Researcher: The site features a tryptophan, first of an adjacent pair near the C-terminus of our target, a stress-response A/B barrel domain-containing protein from Pseudozyma flocculosa.

The target sequence is: MTITHIVSFKYHASTTPEEKDEIQRRIFLLPSTCLHPDTGRPYFVDAQGGVNTSPEGFGKDFDHAFVLLFQSQADLDYYLETDPVHDEFKVFVKPFVDDLFVFDFPSTWKGYDSPAQSTQTQTQTQAQAQPQPQPQPKAQPQPQPQARQRAKWWQKVKSLL

The starting minibinder, 63 residues long, is: MARSFRRFLRVFRRVYPEEPPPDPKEELFLAVREIFGEEGYRAFVAWLQTPEGWEAYREALSQ

In silico complex, binder last:
Amino acid sequence: MTITHIVSFKYHASTTPEEKDEIQRRIFLLPSTCLHPDTGRPYFVDAQGGVNTSPEGFGKDFDHAFVLLFQSQADLDYYLETDPVHDEFKVFVKPFVDDLFVFDFPSTWKGYDSPAQSTQTQTQTQAQAQPQPQPQPKAQPQPQPQARQRAKWWQKVKSLL
Amino acid sequence: MARSFRRFLRVFRRVYPEEPPPDPKEELFLAVREIFGEEGYRAFVAWLQTPEGWEAYREALSQ
Repeated sequence: MTITHIVSFKYHASTTPEEKDEIQRRIFLLPSTCLHPDTGRPYFVDAQGGVNTSPEGFGKDFDHAFVLLFQSQADLDYYLETDPVHDEFKVFVKPFVDDLFVFDFPSTWKGYDSPAQSTQTQTQTQAQAQPQPQPQPKAQPQPQPQARQRAKWWQKVKSLL
Repeated sequence: MARSFRRFLRVFRRVYPEEPPPDPKEELFLAVREIFGEEGYRAFVAWLQTPEGWEAYREALSQ
């Protein structure tokens, strides 16, 4: 049973358009760079995303949303908890994001008679608006060290190298 | 580079249980960038996609 992982970002006001473009570019690299340890192969079923254009006032100032599809709960669990490519992505994005929303669900409700149409991505949403062409070159966003405890921990690690 | 990355991960694992940082994965990647620079950081991330790198990373975080 496929699992849908929804994530949406509300960026800090200081986050630049270049940084936002880099974040979405990196998300759309995850389907090809996140590899399952047992097979050495990509394990995403699909990835979609876009800019919030909702006019109704319920968007809570969130800027981007992404819908990631996984073949099983086990694959989603690996992605969330263990995958080092995903871990690095989380570290990268953290200084730019003021708030985030996550919602995960298995495909248990059936809304139409067509089978498995959650995979229609081979035909449609990308076809209309091309999946974001990879953003142009951008300065690497820099995470900001913040915690006093980080300084002490880092000093000890460095002393033992 | 792989040898240096394995040594870093071994040290990280040794320090982590005694003085846990608030976000150990964040600290791991920030430390790699500081120690090995931008070029080394990119090499580290690529190395994590190999079986050797992936296993070392998992061991370093597993406690």

Modeller: That is target W153, which binder F12, P21, E27 and A31 rest against. The binder also covers a second patch, around target P84, D87 and E88. Every structure and binding outcome here is computed, with nothing measured.

Researcher: Were the binder to carry W54R, how would it fare against the starting design?

Modeller: Likely far better, so this mutant becomes the running best. In helix 4, binder W54 lies against target P37, Y78 and P84 and hydrogen-bonds to Y78, while arginine only grazes that area. Binder E27 gains a hydrogen bond to target W154, but other contacts go, so the contacts hardly explain the gain.

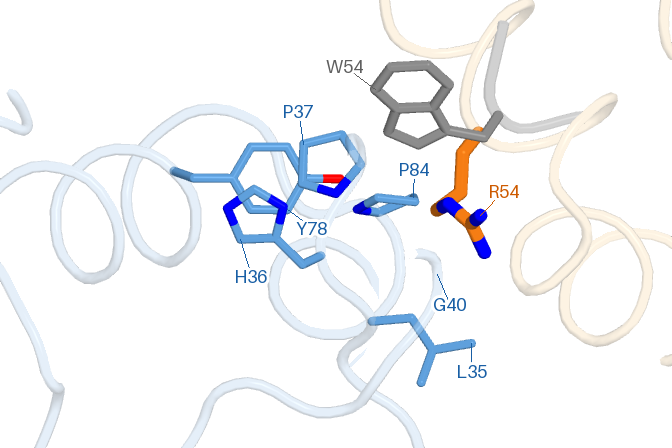
W54R near target P37, Y78 and P84, with the old side chain gray, the new one orange and target residues blue. Throughout, dashed lines are the polar contacts of just the one model drawn; the text follows the consensus of the predictions, so the two can differ.

Researcher: Suppose K25R were present. Would this become a poorer binder?

Modeller: Yes, a far poorer one by prediction, so lysine stays. Both side chains, in helix 2, form a salt bridge with target D87 and a hydrogen bond to the backbone of target E81. Binder E27 loses its bond to target W154, so the bulkier guanidinium may disturb how the helix sits.

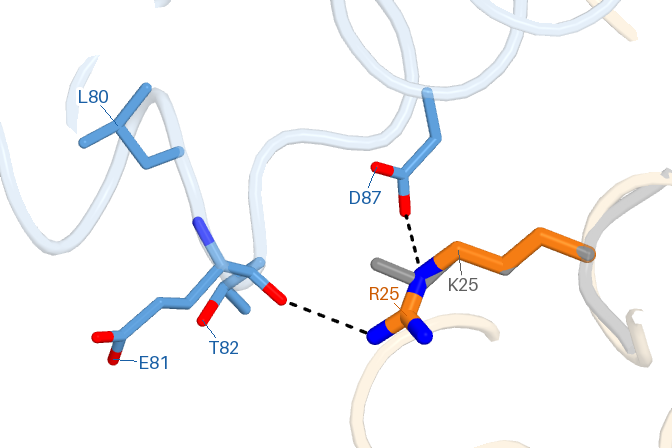
K25R beside target E81 and D87.

Researcher: Do V11A and A31L together make the association less stable?

Modeller: No, it is predicted to become more stable, and both edits join the running best. In helix 1, binder V11 touches target V157, L160 and L161, whereas alanine keeps only L160. In helix 2, leucine retains alanine's contact with target W154 and adds V157. The pair may redistribute hydrophobic bulk usefully, but neither edit can be credited alone.

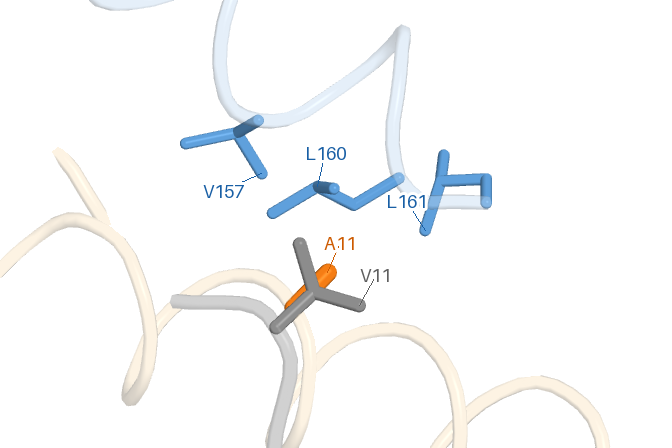
V11A beside target V157, L160 and L161.

Researcher: Would E27Y with L48M be a step backward?

Modeller: Yes, predicted binding worsens greatly, and neither is kept. Binder E27, in helix 2, gives up its salt bridge with target R150 and hydrogen bond to W154, while tyrosine simply lies against R150 and W153. In helix 3, methionine touches target P84 just as leucine does. The lost polar bonds are a plausible cause, though the edits are not separated.

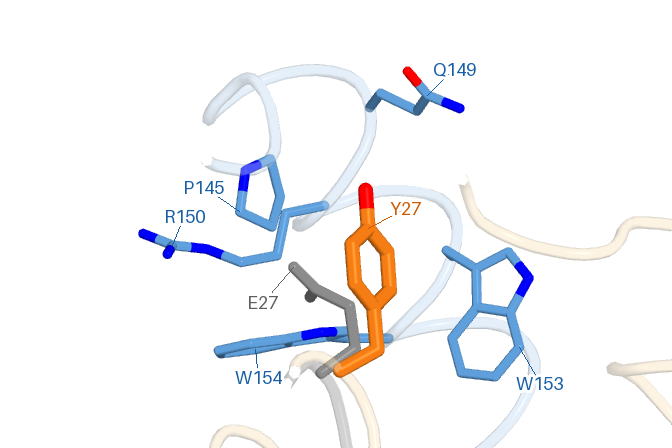
E27Y near target R150, W153 and W154.

Researcher: Briefly: E27K and binding?

Modeller: Impairs it in the prediction, so glutamate stays. Lysine touches target W153 but forfeits both polar bonds and brings positive charge near target R150. Together with the tyrosine mutant, this suggests the position needs an acid.

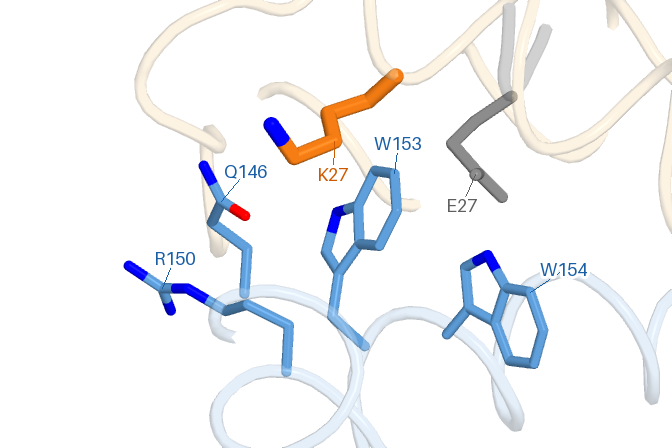
E27K near target R150, W153 and W154.

Researcher: Do P22F and R54L together impair binding?

Modeller: Yes, modelled binding is greatly impaired, and both are dropped. Binder P22, in a loop, has no steady target contact, while phenylalanine reaches target R150. Leucine settles against target P37 and P84, which arginine only brushes. However, the salt bridge from binder D23 to target K94 disappears. Replacing proline might loosen the loop, but either edit could be responsible.

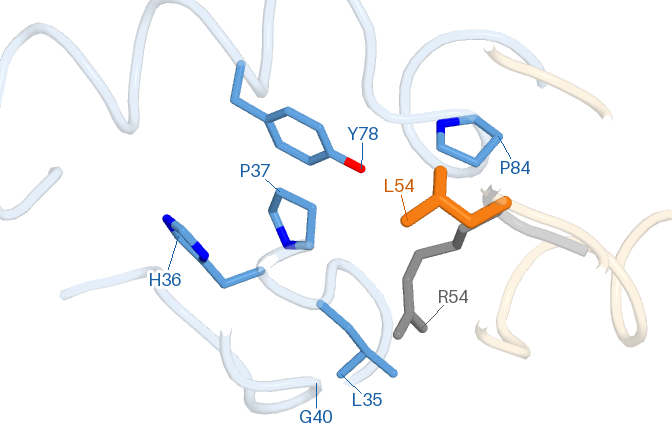
R54L near target P37 and P84.

Researcher: Were the binder to carry Y16L, how would it compare with the running best?

Modeller: Likely worse, so tyrosine remains. Binder Y16, in helix 1, only skims target W153, and leucine makes no steady contact. Yet the pose shifts, and binder R7, F8 and A11 lose contacts with target L161, V157 and L160. The ring may help position that helix.

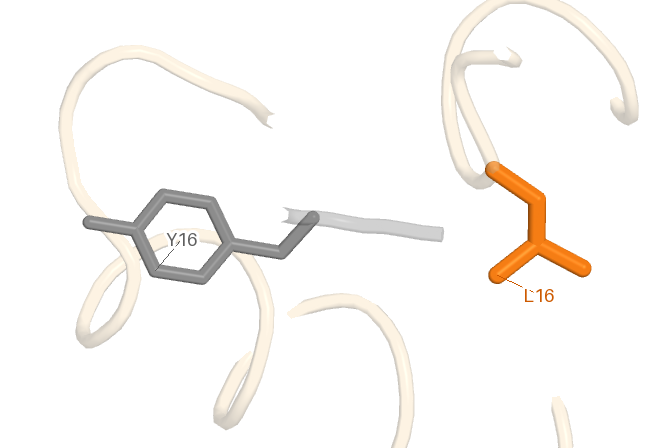
Y16L, with the old binder laid onto the new pose and no target residue close enough to draw.

Researcher: Suppose K25S and E26Y were present. Would this become a poorer binder?

Modeller: Yes, it is expected to be far poorer, and neither is adopted. These helix 2 neighbours normally form salt bridges, binder K25 with target D87 and binder E26 with target K94. Serine and tyrosine remove both charges, and the mutant cannot be placed reliably on the target. The pair probably helps anchor the binder, though their separate shares are unknown.

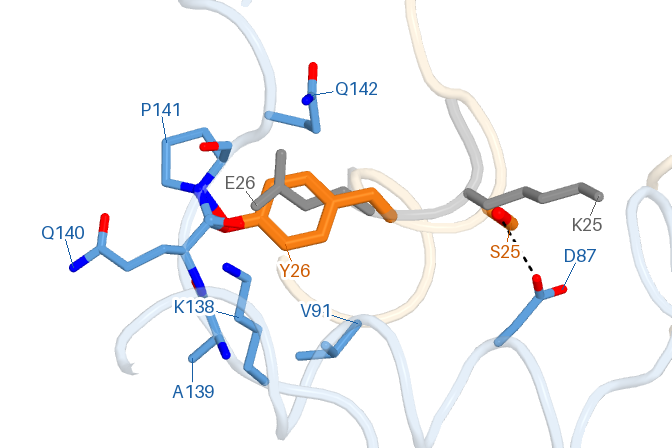
K25S and E26Y, with target D87, V91 and K138 through Q142 drawn.

Researcher: Does R54H make the association less stable?

Modeller: Yes, far less stable by prediction, so arginine stays. Histidine restores the original tryptophan's contacts with target P37, Y78 and P84, including the hydrogen bond to Y78, while binder V45 loses touch with target E88. A snugger fit here apparently need not help the whole interface.

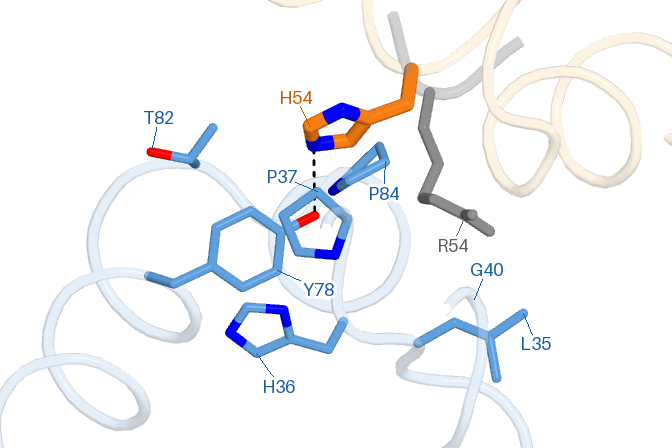
R54H beside target P37, Y78 and P84.

Researcher: Would F29L be a step backward?

Modeller: Yes, computed binding worsens sharply, and phenylalanine is retained. Both residues, in helix 2, touch target D87, E88 and V91. With leucine, binder D23 loses its salt bridge to target K94 and binder R58 leaves target T82. The broad ring probably fills this space in a way that supports the surrounding contacts.

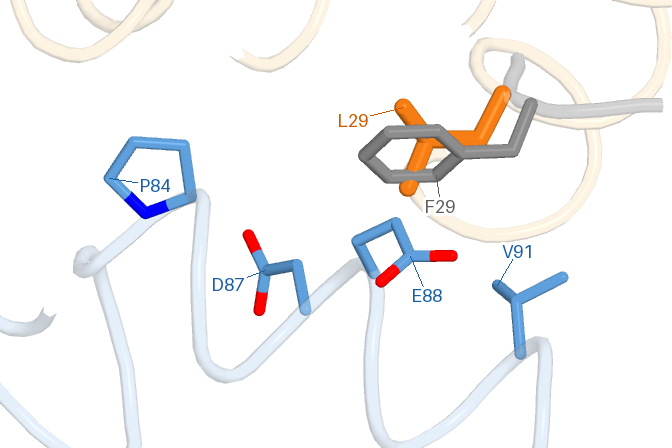
F29L against target D87, E88 and V91.

Researcher: Briefly: L31W and binding?

Modeller: Predicted to impair it, so leucine stays. Tryptophan keeps the contact with target W154 but trades V157 for R150 and W153. Binder E27 loses its hydrogen bond to W154, and binder E34 its salt bridge to target K158. The large ring seems to crowd its neighbours.

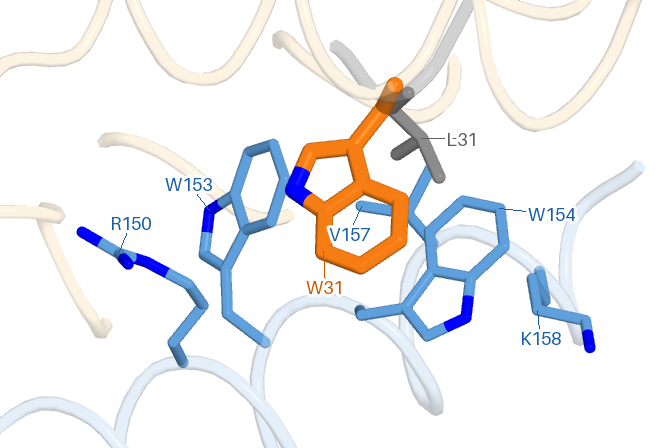
L31W among target R150, W153, W154 and V157.

Researcher: Does E34A impair binding?

Modeller: No, predicted binding is about the same, and the running best is unchanged. Alanine, in helix 2, still touches target W154 but cannot pair with target K158 as glutamate does. That salt bridge looks dispensable, perhaps because water competes for both charges.

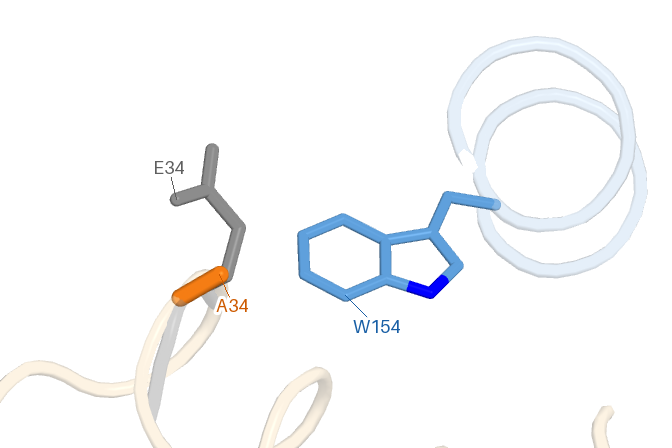
E34A beside target W154, with the old binder laid onto the new pose.

Researcher: Were the binder to carry P17R, how would it fare against the running best?

Modeller: Likely better, and this mutant becomes the running best. Neither residue, late in helix 1, touches the target steadily. Elsewhere, binder E19 gains contact with target W153, and binder E26 a salt bridge with target R150. Removing proline may let the helix and following loop settle differently.

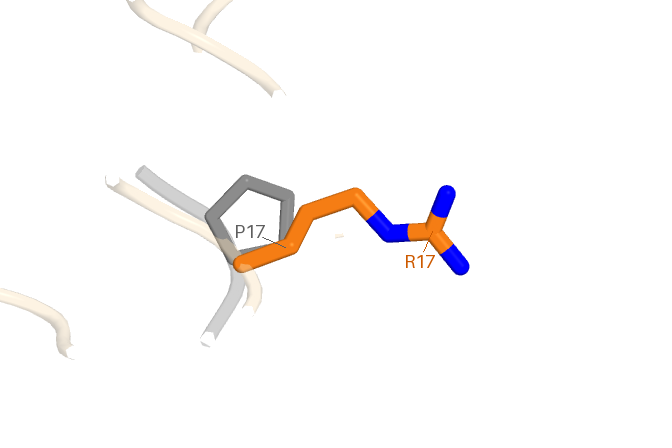
P17R, with no target residue close enough to draw.

Researcher: Suppose F12L and F29L were present. Would this become a poorer binder?

Modeller: Yes, far poorer as modelled, so both rings stay. Binder F12, in helix 1, rests on target W153, whereas leucine only brushes V157. Binder L29 keeps phenylalanine's partners, but the bridge from binder D23 to target K94 again breaks. F29L already does badly alone, so the cost of F12L is uncertain.

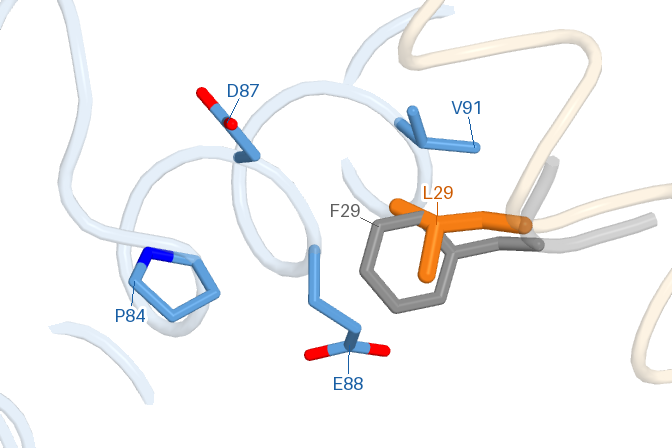
F29L near target P84, D87, E88 and V91.

Researcher: Does R54W make the association less stable?

Modeller: Yes, it is predicted to be less stable, and arginine is kept. Here arginine rests only on target P84. Tryptophan adds P37 and Y78, with a hydrogen bond to the latter, but binder V45 leaves target E88, as with histidine. A flexible, charged side chain may suit this spot by letting the rest of the binder seat better.

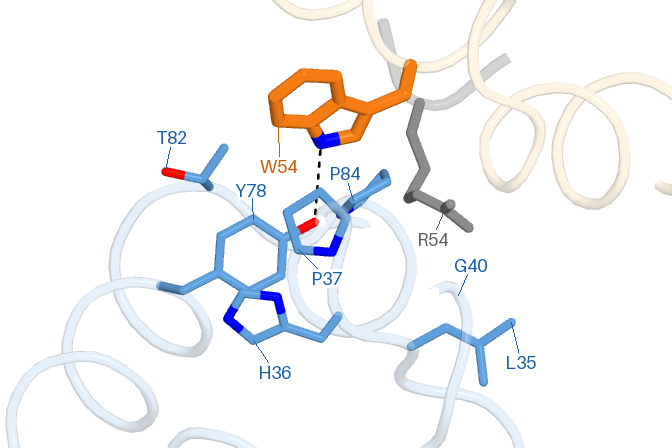
R54W beside target P37, Y78 and P84.

Researcher: Would Q49N be a step backward?

Modeller: No, in the prediction it is more like standing still, and it is not carried forward. In helix 3, asparagine keeps glutamine's contact with target V85, reaches L35 and hydrogen-bonds to the backbone of T33. Those additions seem to count for little.

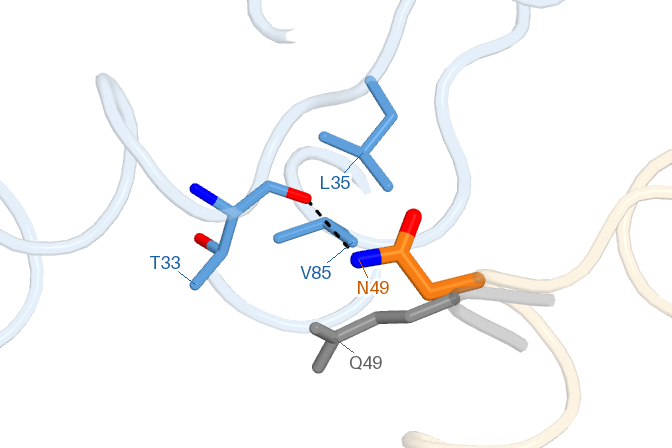
Q49N near target T33, L35 and V85.

Researcher: Briefly: P21W and binding?

Modeller: No appreciable effect is predicted, so proline stays. This loop proline touches target W153, and tryptophan extends to P145, Q149 and R150 as well. Binder E26 loses its bridge to R150, which may offset the extra surface.

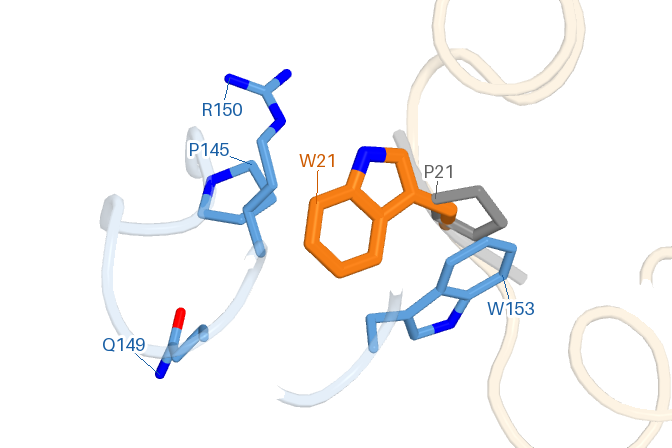
P21W beside target P145, Q149, R150 and W153.

Researcher: Which design is best overall?

Modeller: The one carrying V11A, P17R, A31L and W54R. It is predicted to bind far better than the start, with a confidently modelled interface.

Its sequence is: MARSFRRFLRAFRRVYREEPPPDPKEELFLLVREIFGEEGYRAFVAWLQTPEGREAYREALSQ

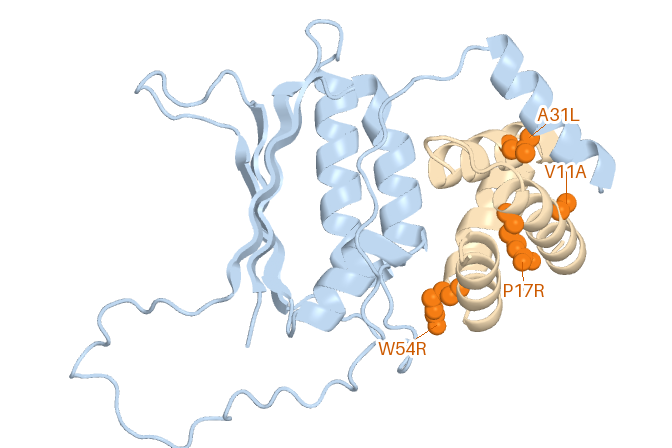
The final complex, with the target pale blue, the binder pale orange and side chains that differ from the start as orange spheres.

Researcher: What does this target want from a binder?

Modeller: The predictions favor hydrophobic cover over target W153, W154 and V157, with leucine at binder 31, alongside alanine at 11, and the rings at 12 and 16 retained. They favor phenylalanine at binder 29 against target D87, E88 and V91, and matched charges along helix 2: binder K25 for target D87, binder E26 for target K94 and binder E27 for target R150. Arginine is preferred at binder 54 and, over proline, at 17, while binder 21, 34 and 49 tolerate the replacements tried. They argue against arginine at binder 25, losing the acid at 27, shrinking 29, tryptophan at 31, and rings at 54, even ones that add contacts.